# Minibinder design against a Bacillus DUF2777 family protein

A tyrosine on one of the target's strands is the landmark of this site, meeting both helices of the starting 68-residue minibinder. The target is the DUF2777 family protein from Bacillus sp. HMF5848. All structures and binding outcomes here are computed predictions, and none comes from an assay.

Target sequence: MRQEQPRAYTTGTVEFINDEWIFFDEETDEAFLLEDIAHVHIEVLKNGWLKGELKEKGRVILAKSIYRLQNGDMVRIQKALLHSYDCWLEQLDDSTFYQFISSLNQLGYSMYDCIYCHNQLLYSQTPKTGRGVNFLIFDNEESICSMHHHYNFNESPPIIRFEFTESHGHRMLRTIYNWNDDGIEDSG

Starting binder: HKKLSRGALIMIAIIEEQMSTLVALLRTLKELYKVGDGEERRVIEQAQYEARVAKFRLWKRRAAIRAQ

Predicted complex (target, then binder):
């Protein structure tokens, strides 16, 4: 997973209110329980972003110390991926994943911009045979892109095709013919 | 004369196309729910929730463009 993706973090301030730490998103003004949106990892802004692990009572375990959050601290939290999308990413081998991310980034979208993933392989009891199309939507706050992921496990080697459509009708086609196998890059 | 730019009108059209697609996908998920077992139904319920959230987000985007 690439660590340098744009829009990978939700940034905001924290306040201790009614015995709970509340995170206020700087961009949306939405409020969340800090515990609910921070996985294990949180970053606190001091002299740069300090990476740490969020523990109970507003404690952040840093590499060399324990920091106690203070009202008004600026923090950032890596955005959670949609479950269906996270599962979809896990199905990709490393080569396919790299090609997907590279194509997505070329269009100006980040791995963290996915707002919907219709993952047919997750919904069906007959997942690993046959052919189908998964559908993803990406929103980078300026424009919207959709992507059709065409797959055909009936082929040998399996065929994978990513078809991106941008908000202005611009299309980018990426065809990958080798799903989880060392196969021929060209296929009919 | 329309008050929205050509770019804004194109974006609204794309949003509406994606929202229409999400409605169709929600109907597909409903049919899958009918034939699924307990675990499959939980997965499908999560997918339906995600689709509704995405549709609402797109609706908000469209509303913001129209309000300028």
């Amino acid at each position: 997973m690439r660590q340098e993706q744009p829009r990978a973090y939700t940034t905001g301030t924290v306040e201790f209110i009614n015995d709970e730490w509340i995170f206020f998103d700087e961009e949306t003004d939405e409020a969340f329980l800090l515990e609910d949106i921070a996985h294990v990892h949180i970053e606190v802004l001091k002299n740069g972003w300090l990476k740490g692990e969020l523990k109970e009572k507003g404690r952040v375990i840093l590499a060399k110390s324990i920091y106690r959050l203070q009202n008004g601290d600026m923090v950032r939290i890596q955005k959670a991926l949609l479950h269906s999308y996270d599962c979809w990413l896990e199905q990709l081998d490393d080569s396919t994943f790299y090609q997907f991310i590279s194509s997505l980034n070329q269009l100006g979208y980040s791995m963290y911009d996915c707002i919907y993933c219709h993952n047919q392989l997750l919904y069906s009891q007959t997942p690993k045979t046959g052919r189908g199309v998964n559908f993803l939507i990406f929103d980078n706050e300026e424009s919207i892109c959709s992507m059709h992921h065409h797959y055909n496990f009936n082929e040998s080697p399996p065929i994978i095709r990513f078809e991106f459509t941008e908000s202005h009708g611009h299309r980018m086609l990426r065809t990958i013919y080798n799903w989880n196998d060392d196969g021929i890059e060209d296929s009919g | 004369h329309k008050k929205l730019s050509r770019g804004a009108l194109i974006m609204i059209a794309i949003i509406e196309e994606q929202m229409s697609t999400l409605v169709a996908l929600l109907r597909t998920l409903k049919e899958l729910y009918k034939v699924g077992d307990g675990e499959e139904r939980r997965v499908i319920e999560q997918a339906q929730y995600e689709a509704r959230v995405a549709k609402f987000r797109l609706w908000k985007r469209r509303a913001a463009i129209r309000a300028q």

That tyrosine is Tyr116. Around it the target offers nonpolar strand residues (Ile115, Phe135, Ile137 and Ile144), the rings of His118 and Tyr123, and the acidic Asp139. Every edit below is to the binder, and each candidate is built from and compared with the current lead, initially the starting design.

Candidate 1. Leu22Phe/Glu50Asp ranks far worse. In the current lead, Leu22 of helix 1 rests against target Tyr116 and Ile137. Glu50 of helix 2 touches target Leu82 and Tyr116 and hydrogen-bonds to Ser84 and the His83 backbone. The candidate has no reliable bound model, so the effect of the bulkier ring cannot be separated from that of the shorter acid.

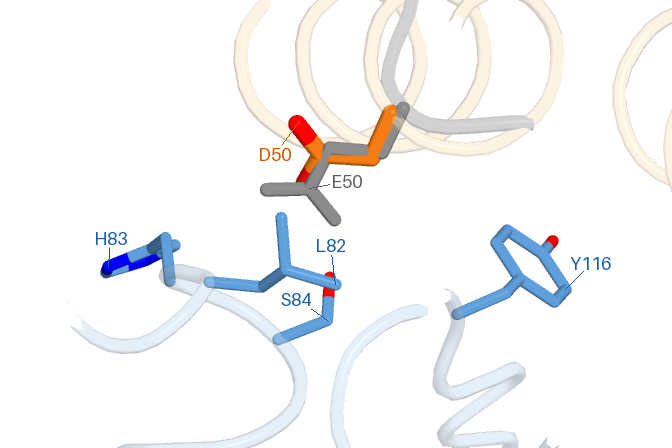
Glu50Asp overlaid on the current lead's pose near target Leu82, His83, Ser84 and Tyr116, with the old side chain gray, the new one orange and target residues blue. Dashes in these pictures mark polar contacts in a single prediction; only those that persist from model to model count as bonds in the text.

Candidate 2. With Leu25Phe/Glu50Arg, predicted affinity is much lower. Leu25, on helix 1, normally lies against target His118 and Phe135, where phenylalanine may be too large. Arginine reverses the charge at binder position 50 and cannot accept hydrogen bonds as glutamate does. Both explanations are inferences, since the binder's placement becomes uncertain.

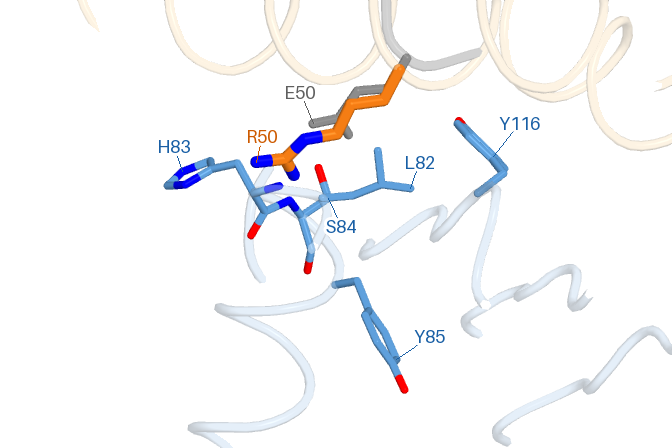
Glu50Arg overlaid on the current lead's pose, with target Leu82, His83, Ser84, Tyr85 and Tyr116.

Candidate 3. Val43Leu/Glu50Asp ranks better and becomes the current lead. On helix 2, the longer Leu43 keeps valine's contact with target Leu122 but leaves Tyr123, which binder Ile44 now meets. Asp50 retains target Tyr116 while giving up Leu82 and both hydrogen bonds. Elsewhere, binder Ala54 moves from target Tyr116 to Ile115, and binder Leu58 replaces Met11 against target Ile144. This suggests a modest resettling of the helices that outweighs the lost bonds, though neither edit can take sole credit. Because Asp50 is tolerated here, Phe22 becomes the likelier problem in candidate 1.

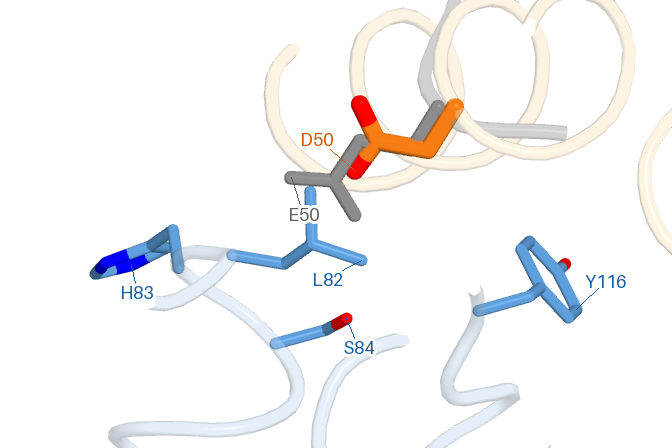
Glu50Asp beside target Leu82, His83, Ser84 and Tyr116.

Candidate 4. Computed binding goes down sharply for Gln18Phe/Ala47Glu. Gln18 of helix 1 only grazes target Phe135, Ile137, Ile144 and Ser146, while Ala47 of helix 2 sits against target Tyr123. The edits add an aromatic ring at a mostly nonpolar patch and a charge beside the tyrosine. No dependable complex emerges to show which matters.

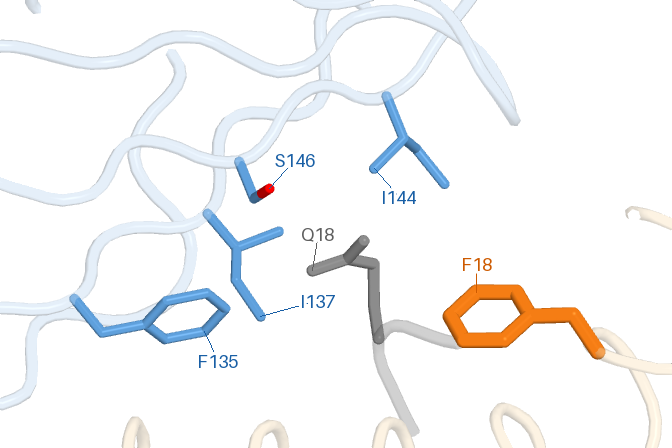
Gln18Phe superimposed on the current lead, among target Phe135, Ile137, Ile144 and Ser146.

Candidate 5. Met11Leu/Leu58Phe is far inferior by the score. In the current lead, Met11 of helix 1 touches target Ser143, and Leu58 of helix 2 fits against target Ile115 and Ile144. Both replacements remain hydrophobic, so shape may be the difficulty, but the predicted arrangement is too uncertain to confirm it.

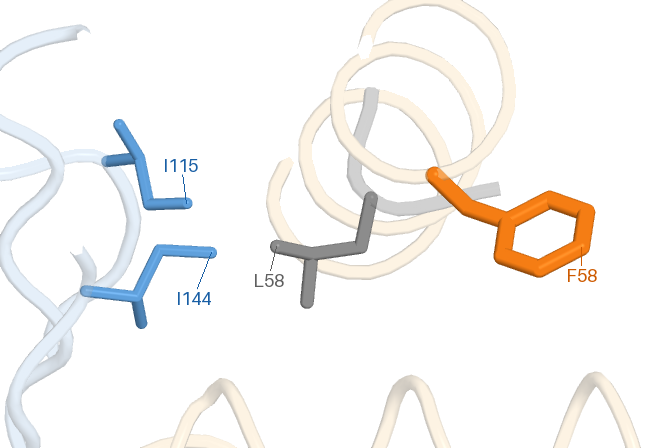
Leu58Phe placed on the current lead's pose beside target Ile115 and Ile144.

Candidate 6. Thr28Ala/Arg57Lys is computed to be strongly unfavorable. Thr28 of helix 1 just brushes target His118, whereas Arg57 of helix 2 lies along target Ile115 and forms a salt bridge with Asp139. Lysine keeps the charge but has less reach and lacks arginine's flat, multi-donor head. That is a plausible cost, although no trustworthy structure separates it from the loss of threonine.

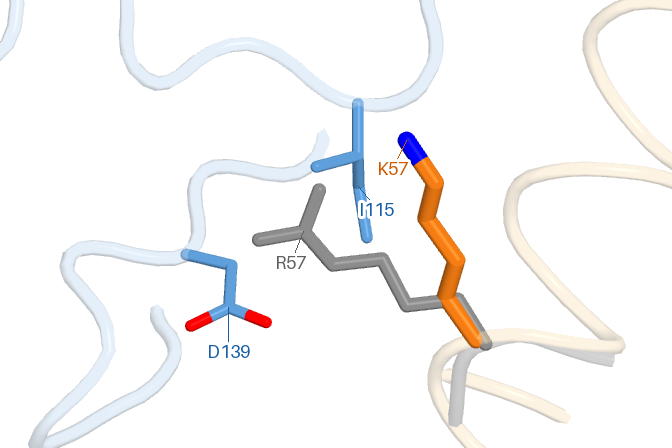
Arg57Lys overlaid on the current lead, with target Ile115 and Asp139.

Candidate 7. Predicted affinity is far lower with Leu29Thr/Ala51Ile. Leu29 of helix 1 covers target His118 and Tyr123, and Ala51 of helix 2 faces target Tyr116. Threonine offers less nonpolar surface, while isoleucine may crowd a spot suited to a methyl group. Either could explain why the binder no longer settles into a clear position.

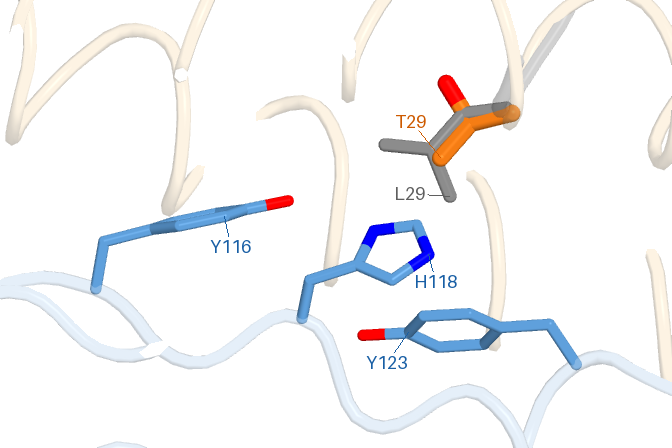
Leu29Thr superimposed on the current lead near target Tyr116, His118 and Tyr123.

Candidate 8. Gln18Thr/Leu58Gln ranks much worse. Threonine shortens a helix 1 side chain that scarcely reaches the target's strands as it is. Glutamine puts a polar amide where binder Leu58 meets target Ile115 and Ile144, whose side chains offer no hydrogen-bond partner. The new contacts cannot be modelled with confidence.

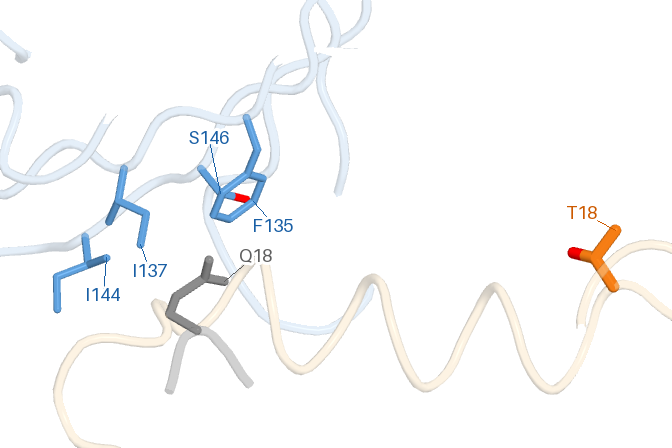
Gln18Thr on the current lead's pose, with target Phe135, Ile137, Ile144 and Ser146.

Candidate 9. For Gln18Met/Glu40Phe, computed binding goes down steeply. Glu40 of helix 2 contacts target Ser124 and Gln125 and hydrogen-bonds to the Gln125 backbone, a bond the phenylalanine side chain cannot make. Methionine likewise removes the polar tip of binder Gln18. The added hydrophobicity apparently does not compensate, and no convincing binding mode is found.

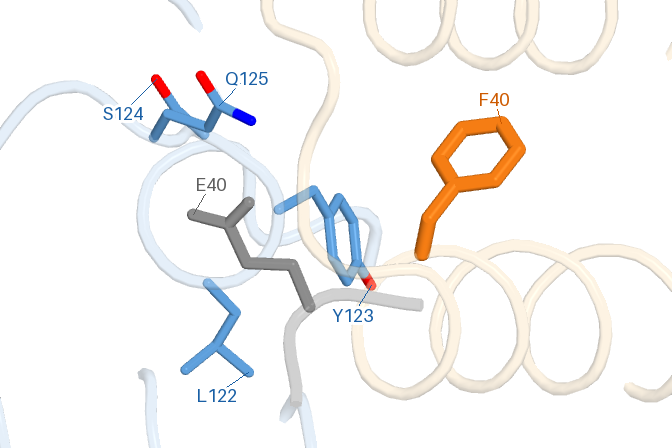
Glu40Phe overlaid on the current lead beside target Leu122, Tyr123, Ser124 and Gln125.

Candidate 10. By the score, Met11Ser/Ala54Gly is greatly inferior. Both edits trim side chains that touch the target, Met11 at target Ser143 and Ala54 at target Ile115. Glycine also tends to destabilize helices, so a looser helix 2 may add to the lost packing. The bound geometry is left unresolved.

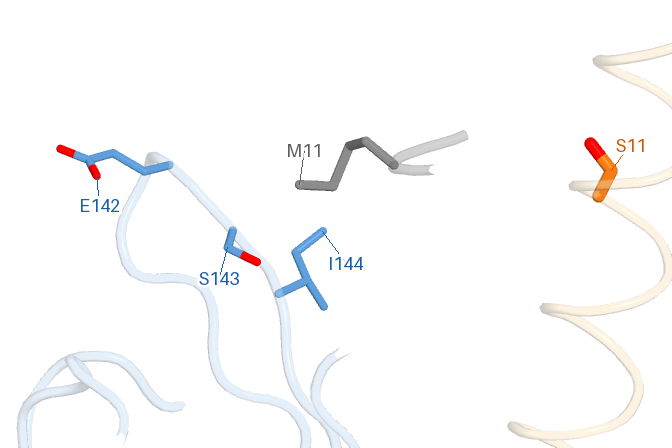
Met11Ser placed on the current lead's pose near target Glu142, Ser143 and Ile144.

Candidate 11. Ile14Thr/Ile44Ala has much lower predicted affinity. Ile14 of helix 1 contacts target Ile144 and Ser167, and Ile44 of helix 2 leans on target Tyr123. The pair removes nonpolar bulk from both helices at once, and without a credible complex the loss cannot be assigned to one edit.

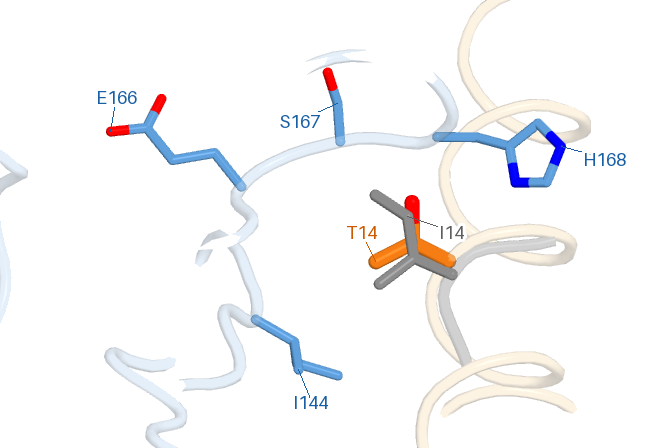
Ile14Thr superimposed on the current lead, with target Ile144, Glu166, Ser167 and His168.

Candidate 12. Leu22Pro/Asp50His is computed to be highly unfavorable. Proline removes the leucine that meets target Tyr116 and Ile137 and, lacking a backbone NH, probably distorts helix 1. Histidine meanwhile replaces a small acid beside target Tyr116 with a ring. The prediction gives no firm placement from which to judge their separate effects.

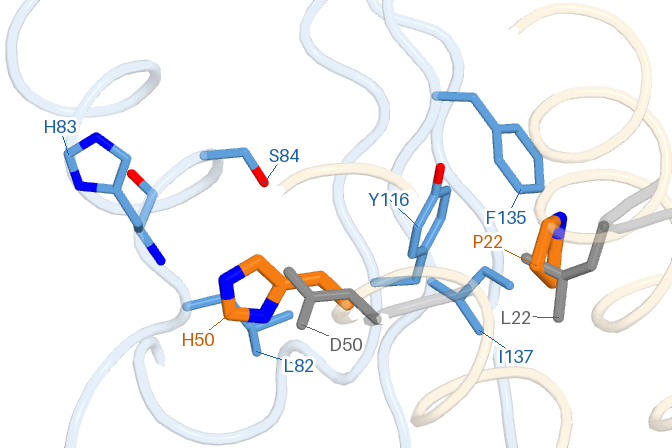
Leu22Pro/Asp50His overlaid on the current lead among target Leu82, His83, Ser84, Tyr116, Phe135 and Ile137.

Candidate 13. Leu32Ile/Asp50Glu ranks far worse. Leu32 of helix 1 rests on target Tyr123, and isoleucine moves its branch closer to the backbone. Glutamate restores the starting residue beside target Tyr116. As the starting design accommodates Glu50, the trouble may lie with Ile32 or with pairing Glu50 and Leu43. The model is too uncertain to decide.

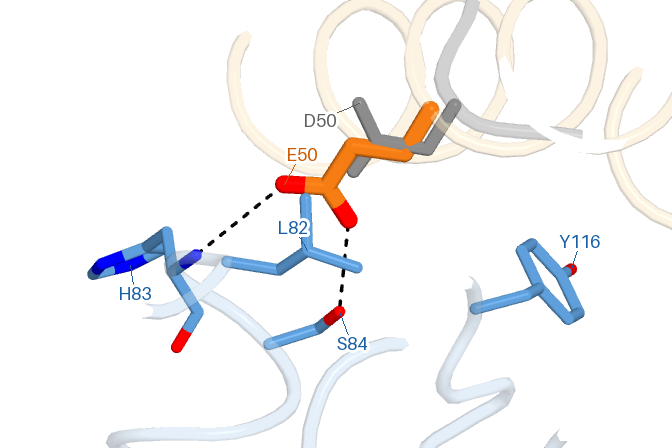
Asp50Glu beside target Leu82, His83, Ser84 and Tyr116.

Candidate 14. With Leu43Met/Ile44Leu, computed binding goes down by a wide margin. Met43 keeps target Leu122 and adds Tyr123, while Leu44 stays on that same tyrosine. Binder Ile10, Met11 and Ala54 gain contacts with target His168, Ser167 and Tyr116 respectively, and binder Glu40 loses its hydrogen bond to the target Gln125 backbone. These changes do not readily explain so large a drop.

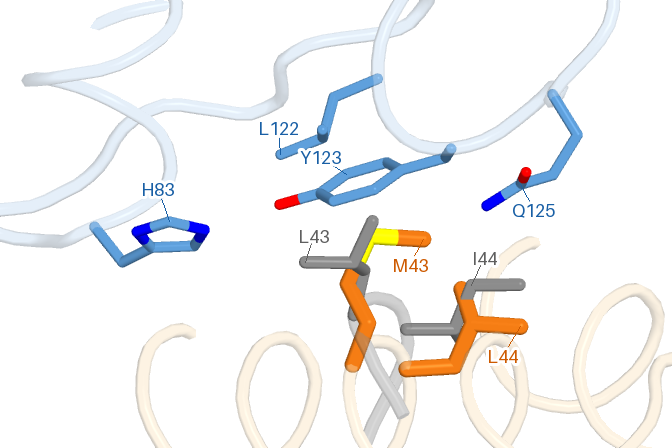
Leu43Met/Ile44Leu with target His83, Leu122, Tyr123 and Gln125.

Candidate 15. Predicted affinity is higher for Ile14Thr/Ala47Glu, and both edits are kept. Where Ala47 only touches target Tyr123, Glu47 hydrogen-bonds to target Tyr116, His118 and Tyr123 and lies against the first two. A carboxylate suits this cluster because all three rings carry potential hydrogen-bond donors. Thr14 leaves target Ile144 and Ser167 for Gly169. Binder Gln18 gains a hydrogen bond to target Ser146, and binder Leu22 reaches target Phe135, while binder Met11, Ile15 and Leu29 lose target Ser143, Ile144 and His118 respectively. The new polar network may drive the gain, but neither edit is tested alone. Their success together casts suspicion on their earlier partners, Gln18Phe and Ile44Ala, unless the two simply need each other.

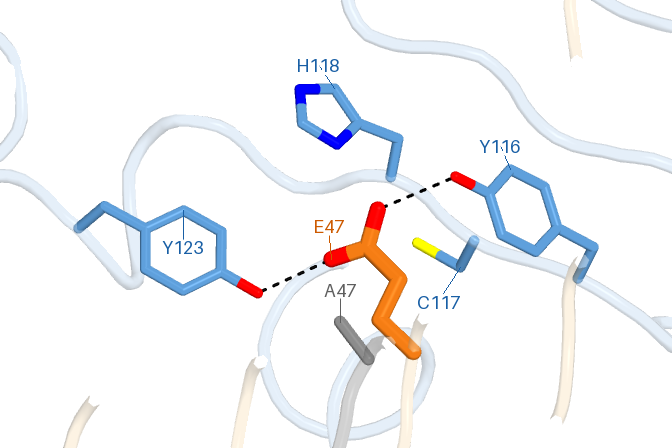
Ala47Glu among target Tyr116, Cys117, His118 and Tyr123.

The best design overall is candidate 15, which carries Ile14Thr/Val43Leu/Ala47Glu/Glu50Asp. It ranks far better than the start and has a confidently predicted interface.

Final binder: HKKLSRGALIMIATIEEQMSTLVALLRTLKELYKVGDGEERRLIEQEQYDARVAKFRLWKRRAAIRAQ

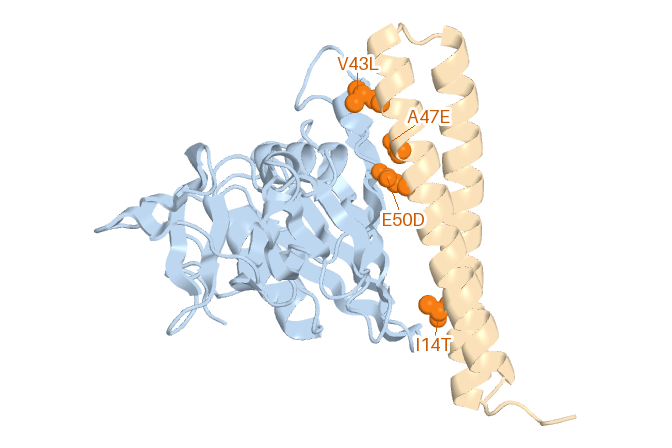
The whole final complex, with the target pale blue, the binder pale orange and side chains that differ from the start as orange spheres.

For this target, the predictions favor an aliphatic binder face with a few well-placed polar groups. Binder Leu22 and Leu25 cover target Tyr116 and Phe135, binder Leu29, Leu32 and Ile44 surround target Tyr123, and binder Leu58 meets target Ile144. Alanines at binder positions 51 and 54 fit closely against target Tyr116 and Ile115.

The favored polar pattern pairs binder Glu47 with the target's tyrosine and histidine cluster, and binder Gln18 with target Ser146. Salt bridges join binder Arg57 to target Asp139 and binder Glu17 to target Arg171. Within the binder, the short acid Asp50 is favored together with Leu43, and Thr14 together with Glu47.

Since all edits come in pairs, warnings about single positions are tentative. The predictions argue against putting phenylalanine on this face, placing proline or glycine in the helices, replacing Gln18, and making positions 29, 44 or 58 smaller or polar. Even conservative swaps can sharply lower predicted affinity, so side-chain shape appears to matter as much as chemical class.